# Fitting a minibinder to an ISLre2 family transposase

How does a small protein hold on to a mostly helical surface where oily side chains lie among hydroxyl and acidic groups? Covering carbon keeps it from water, but covering a polar group has a cost unless a new partner is supplied. That is the problem posed by our target, an ISLre2 family transposase from Eubacteriales, possibly just one domain of it. Every structure and outcome here comes from computation, and none has been measured.

The target: MINSIQHFQEQGVKNLTEIFSHYTDDLTKFAEMVYGVTKEVTKLGLSLIKEELESYDELLRKRQDLRKGWYIERRDETKLLTSLGEICYSRTYFHNKETGEYCYLLDRLMGLESHARIS

The starting design, a minibinder with two helices: MINKKEALEAFDLADDLLDERGKKNVKKYKKDKKAKKQIKKAFKAAKKEVRKNKKLFKKIMKQLQ

Each trial makes replacements in the binder and is compared with the running best, initially the starting design.

## Along the binder's first helix

Tyr29 rests against the target's Leu27. Is changing tyrosine 29 to lysine expected to increase affinity? No, a large decrease is expected. The variant cannot be placed reliably on the target. Lysine may be a poor neighbour for leucine, but without a dependable structure the cause stays open.

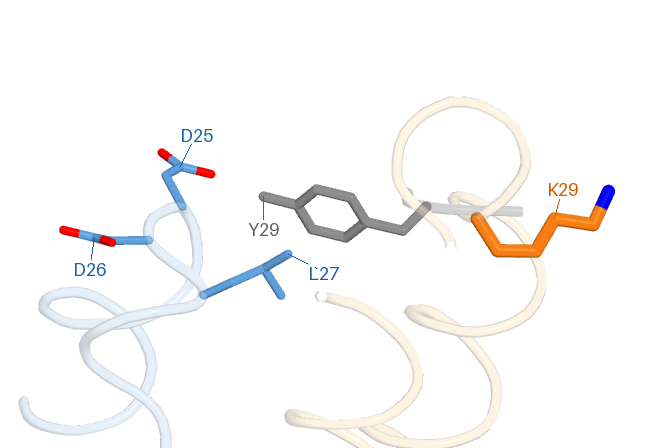
Tyrosine 29 to lysine near the target's Asp25, Asp26 and Leu27, with the old side chain gray, the new one orange and target residues blue. Dashes in these pictures mark polar contacts in a single prediction; the discussion ignores those that don't recur across predictions.

Phe11 lies against the target's Leu44, Gly45 and Leu48. If we change phenylalanine 11 to asparagine, would the variant beat the running best? Probably not; it is predicted to fall short. Its position on the target is uncertain. A small polar amide presumably cannot cover this greasy patch as a ring does.

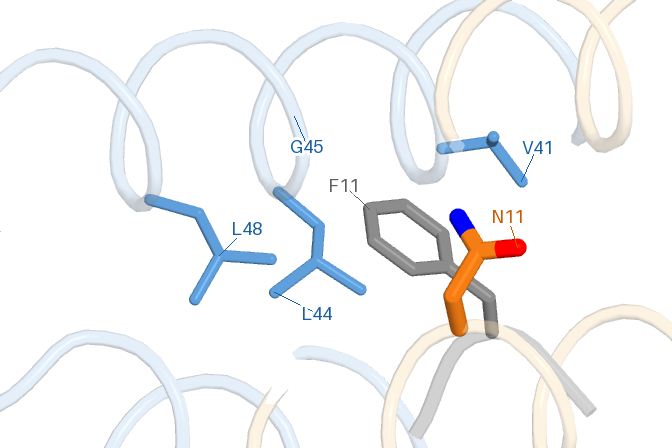
Phenylalanine 11 to asparagine, with the target's Val41, Leu44, Gly45 and Leu48.

Arg21 touches the target's Phe20. Would changing arginine 21 to tryptophan help or hurt? It is predicted to help greatly, and this becomes the running best. Trp21 meets the target's Phe20 and Ser21, while the binder's Asn25 gains a hydrogen bond to the target's Thr24. The broad indole ring probably covers this surface better than a flexible, charged chain.

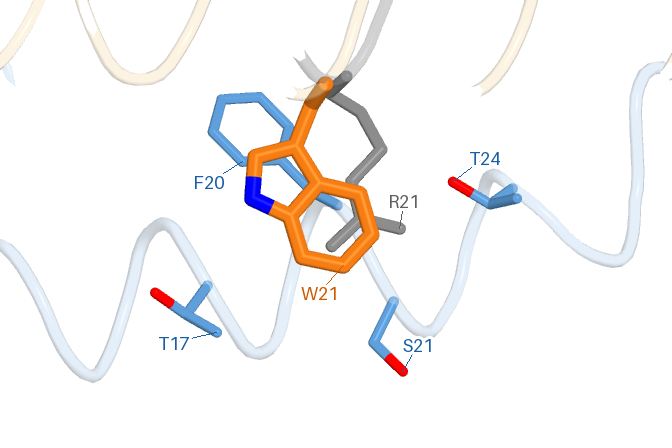
Arginine 21 to tryptophan, with the target's Thr17, Phe20, Ser21 and Thr24.

Leu13 contacts the target's Phe8 and Val13. Should we expect higher affinity from leucine 13 to isoleucine? No, essentially no change is expected, so leucine stays. Ile13 keeps only the contact with Phe8, while the binder's Leu17 picks up the target's Leu16. The two isomers seem to offer comparable hydrophobic cover.

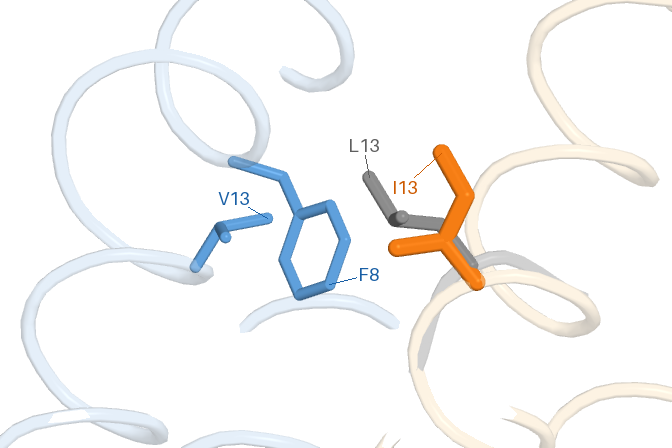
Leucine 13 to isoleucine, with the target's Phe8 and Val13.

Phe11 still covers the target's Leu44, Gly45 and Leu48, and Trp21 its Phe20 and Ser21. Would a variant with phenylalanine 11 to methionine and tryptophan 21 to tyrosine outdo the running best? Probably not; it is predicted to fall far short. Met11 only grazes its patch, Tyr21 keeps Phe20 but loses Ser21, and the binder's Asn25 loses its hydrogen bond. Both positions appear to give up coverage, though we cannot divide the blame.

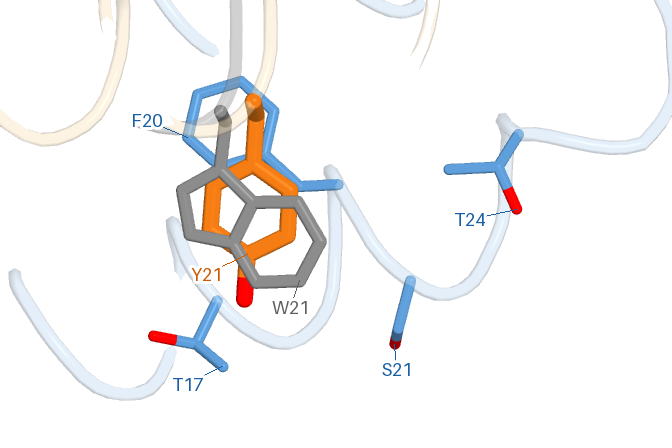
Tryptophan 21 to tyrosine, with the target's Thr17, Phe20, Ser21 and Thr24.

Ala14 sits against the target's Phe8. Would alanine 14 to lysine help or hurt? It is predicted to hurt badly, and no trustworthy arrangement emerges. A long, charged side chain probably fits poorly where a methyl group meets an aromatic ring.

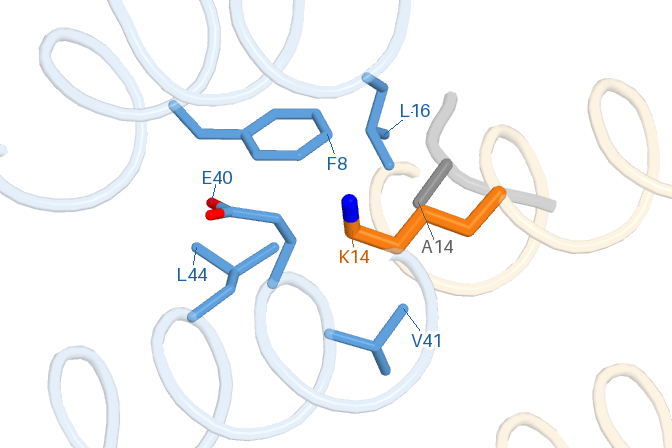
Alanine 14 to lysine, with the target's Phe8, Leu16, Glu40, Val41 and Leu44.

Near Ala14 and its contact with the target's Phe8, Leu18 touches the target's Phe20 and Val37. Is affinity expected to rise with alanine 14 to asparagine and leucine 18 to lysine? No, a steep fall is expected. The binder's placement is again uncertain. Both replacements bring polar groups to nonpolar surfaces, and either or both could be responsible.

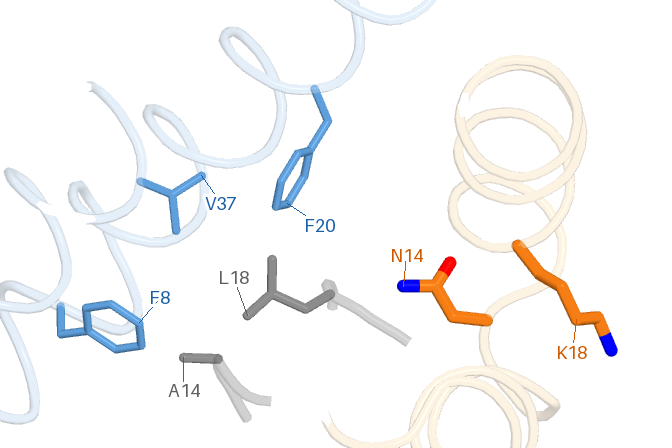
Alanine 14 to asparagine and leucine 18 to lysine, with the target's Phe8, Phe20 and Val37.

Lys28 lies against the target's Thr24, hydrogen bonds to its backbone and forms a salt bridge with the target's Asp25. Built with lysine 28 to glycine, would the design beat the running best? Probably not; the prediction puts it far behind. The binder shifts, and Gly28 merely brushes the target's Leu27. Losing the polar anchors is a likely cause, and glycine may also loosen the helix.

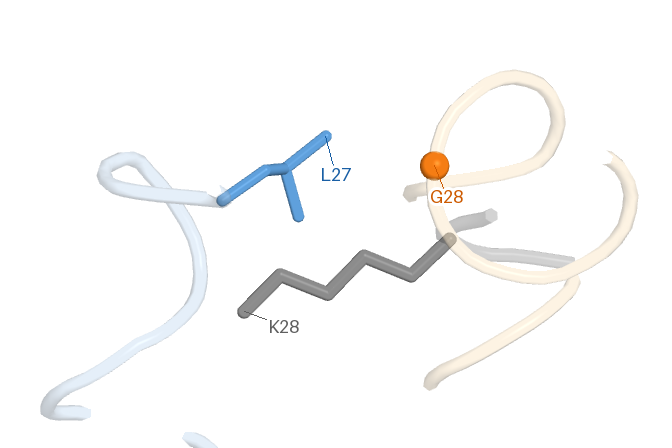
Lysine 28 to glycine, with the target's Leu27.

## The binder's second helix and amino-terminal end

Ala42 touches the target's Phe30, and Gln63 its Met110. Would alanine 42 to valine with glutamine 63 to isoleucine help or hurt? The pair is predicted to hurt considerably. Both old contacts survive, and Val42 also reaches the target's Val34. However, the binder's Trp21 loses the target's Ser21, and its Asn25 loses the hydrogen bond to Thr24. Added bulk may disturb the fit, or the branched side chains may strain the helix, but neither replacement is tested alone.

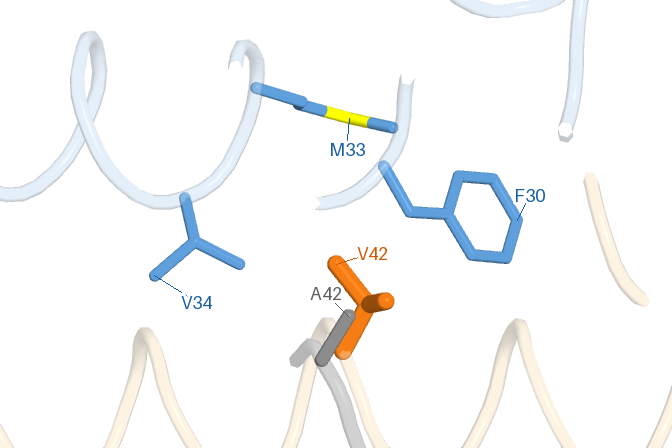
Alanine 42 to valine, with the target's Phe30, Met33 and Val34.

Glu6 skims the target's Ile5, and Ala7 sits against its Leu48. Are glutamate 6 to phenylalanine and alanine 7 to tryptophan expected to raise affinity? No, a large drop is expected. No dependable complex is found. The rings may need more room than is available, particularly where only a methyl group stood.

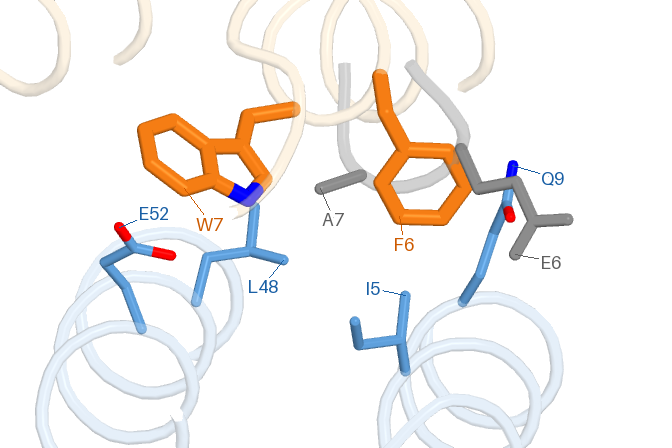
Glutamate 6 to phenylalanine and alanine 7 to tryptophan, with the target's Ile5, Gln9, Leu48 and Glu52.

Ile2 lies along the target's Glu51 and Glu52, while Leu18 meets its Phe20 and Val37. Would isoleucine 2 to valine with leucine 18 to isoleucine beat the running best? Most likely yes, by a wide predicted margin, and both are carried forward. Each position keeps its partners, and Val2 adds a backbone hydrogen bond to the target's Glu52. That bond also appears in poorer designs, so the contacts do not fully explain the gain, and neither replacement can claim it alone.

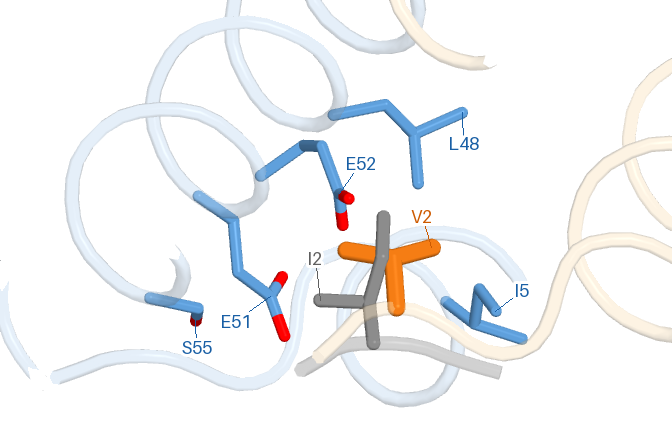
Isoleucine 2 to valine, with the target's Ile5, Leu48, Glu51, Glu52 and Ser55.

## The first helix opposite the target's Leu27, Leu48 and Phe20

Asn25 touches the target's Thr24 and Phe30, and Tyr29 its Leu27. Would asparagine 25 to methionine with tyrosine 29 to asparagine help or hurt? Neither, really, according to the prediction, so the running best stands. Met25 keeps both partners, while Asn29 makes only glancing contact with Leu27. Unless methionine is compensating, the ring at 29 is dispensable, so its loss alone may not explain the lysine result.

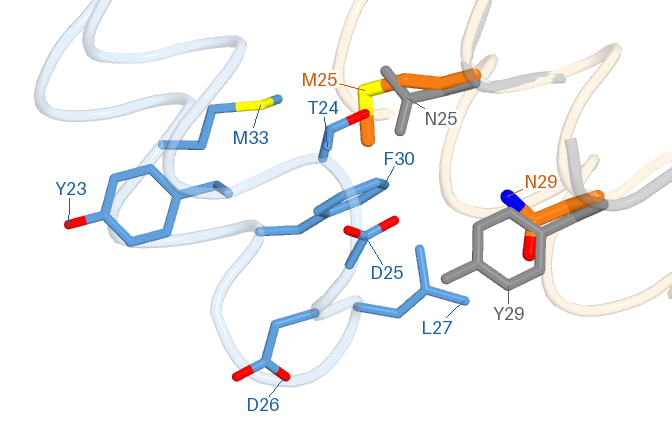
Asparagine 25 to methionine and tyrosine 29 to asparagine, with the target's Thr24, Leu27 and Phe30.

Ala7 contacts the target's Leu48, and Ile18 its Phe20 and Val37. Do we expect tighter binding from alanine 7 to serine and isoleucine 18 to tyrosine? No, much weaker binding is expected. The variant has no reliable placement. A hydroxyl beside leucine, an oversized ring at 18, or both could be the cause.

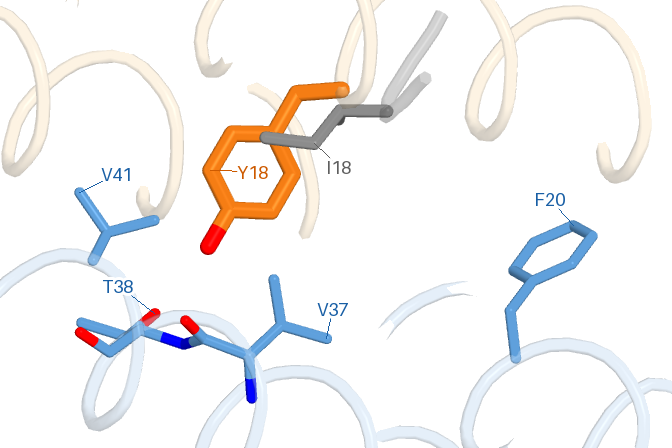
Isoleucine 18 to tyrosine, with the target's Phe20, Val37, Thr38 and Val41.

## Along the binder's second helix

Lys59 hydrogen bonds to the backbone of the target's Ser119. Would a variant with lysine 59 to aspartate surpass the running best? Most likely yes; it is predicted to bind better and becomes the running best. Asp59 has no persistent contact with the target. Farther off, the binder's Phe11 trades the target's Gly45 and Leu48 for Val41, and its Val2 reaches Leu48. The local contacts do not explain the improvement.

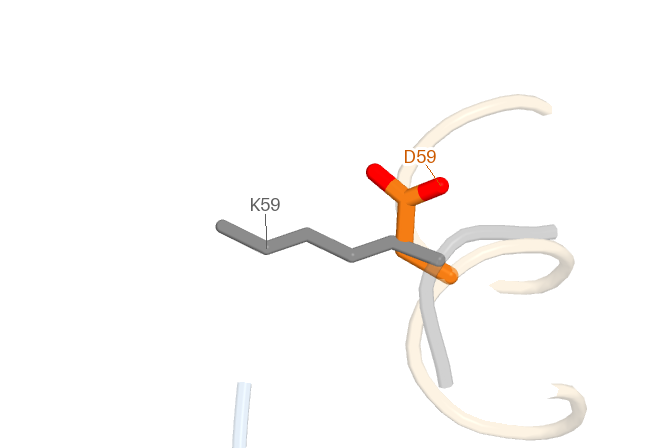
Lysine 59 to aspartate, with no target residue close enough to be drawn.

Glu49 hydrogen bonds to the target's Thr38. Would glutamate 49 to phenylalanine help or hurt? It is predicted to hurt. Phe49 touches the target's Thr38 and Leu84 but cannot make the hydrogen bond. Covering the threonine without partnering its hydroxyl may cost more than the new contact earns.

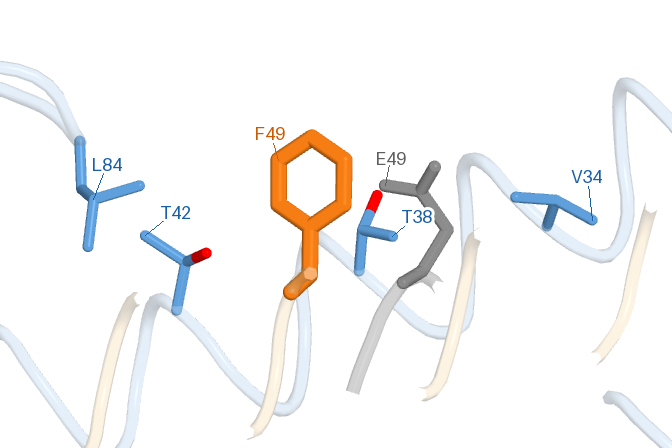
Glutamate 49 to phenylalanine, with the target's Val34, Thr38, Thr42 and Leu84.

Phe43 nestles among the target's Phe20, Tyr23 and Met33. Is phenylalanine 43 to methionine expected to increase affinity? No, a decrease is expected. Met43 holds no lasting contact, and the binder's Trp21 loses the target's Thr17 and Ser21 while gaining Tyr23. A rigid ring probably fills this aromatic cluster better than a flexible chain.

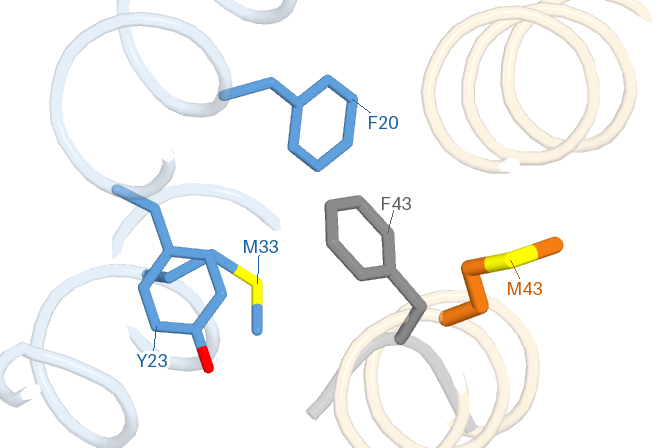
Phenylalanine 43 to methionine, with the target's Phe20, Tyr23 and Met33.

## What the target wants from a binder

The best design overall carries isoleucine 2 to valine, leucine 18 to isoleucine, arginine 21 to tryptophan and lysine 59 to aspartate. It is predicted to bind far better than the starting design, with a confidently modelled interface.

Its sequence: MVNKKEALEAFDLADDLIDEWGKKNVKKYKKDKKAKKQIKKAFKAAKKEVRKNKKLFKDIMKQLQ

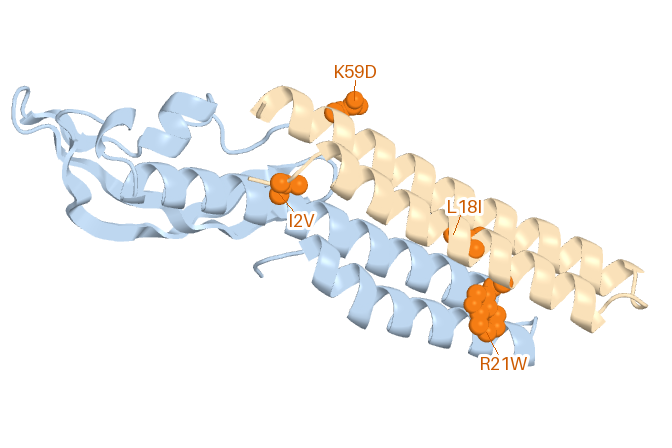
The final complex, with the target pale blue, the binder pale orange and the side chains that differ from the start as orange spheres.

The predictions favor aromatic rings at three binder positions: Trp21 and Phe43 around the target's Phe20, and Phe11 against its Val41 and Leu44. They favor a small Ala14 facing the target's Phe8, and modest aliphatic side chains at binder positions 2, 13 and 18. Alanine also looks safest at 7 and 42, although those positions change only in pairs. The binder's Leu56, Phe57, Ile60 and Leu64 extend the modelled hydrophobic interface but are untested.

Among polar contacts, the predictions favor keeping the binder's Lys28 beside the target's Asp25 and its Glu49 beside the target's Thr38. Aspartate is preferred to lysine at binder position 59, for unclear reasons. They disfavor lysine at 14 or 29, glycine at 28, polar groups against the oily patches, thinner substitutes for the three rings, and extra bulk that displaces an alanine or a hydrogen bond to a target hydroxyl.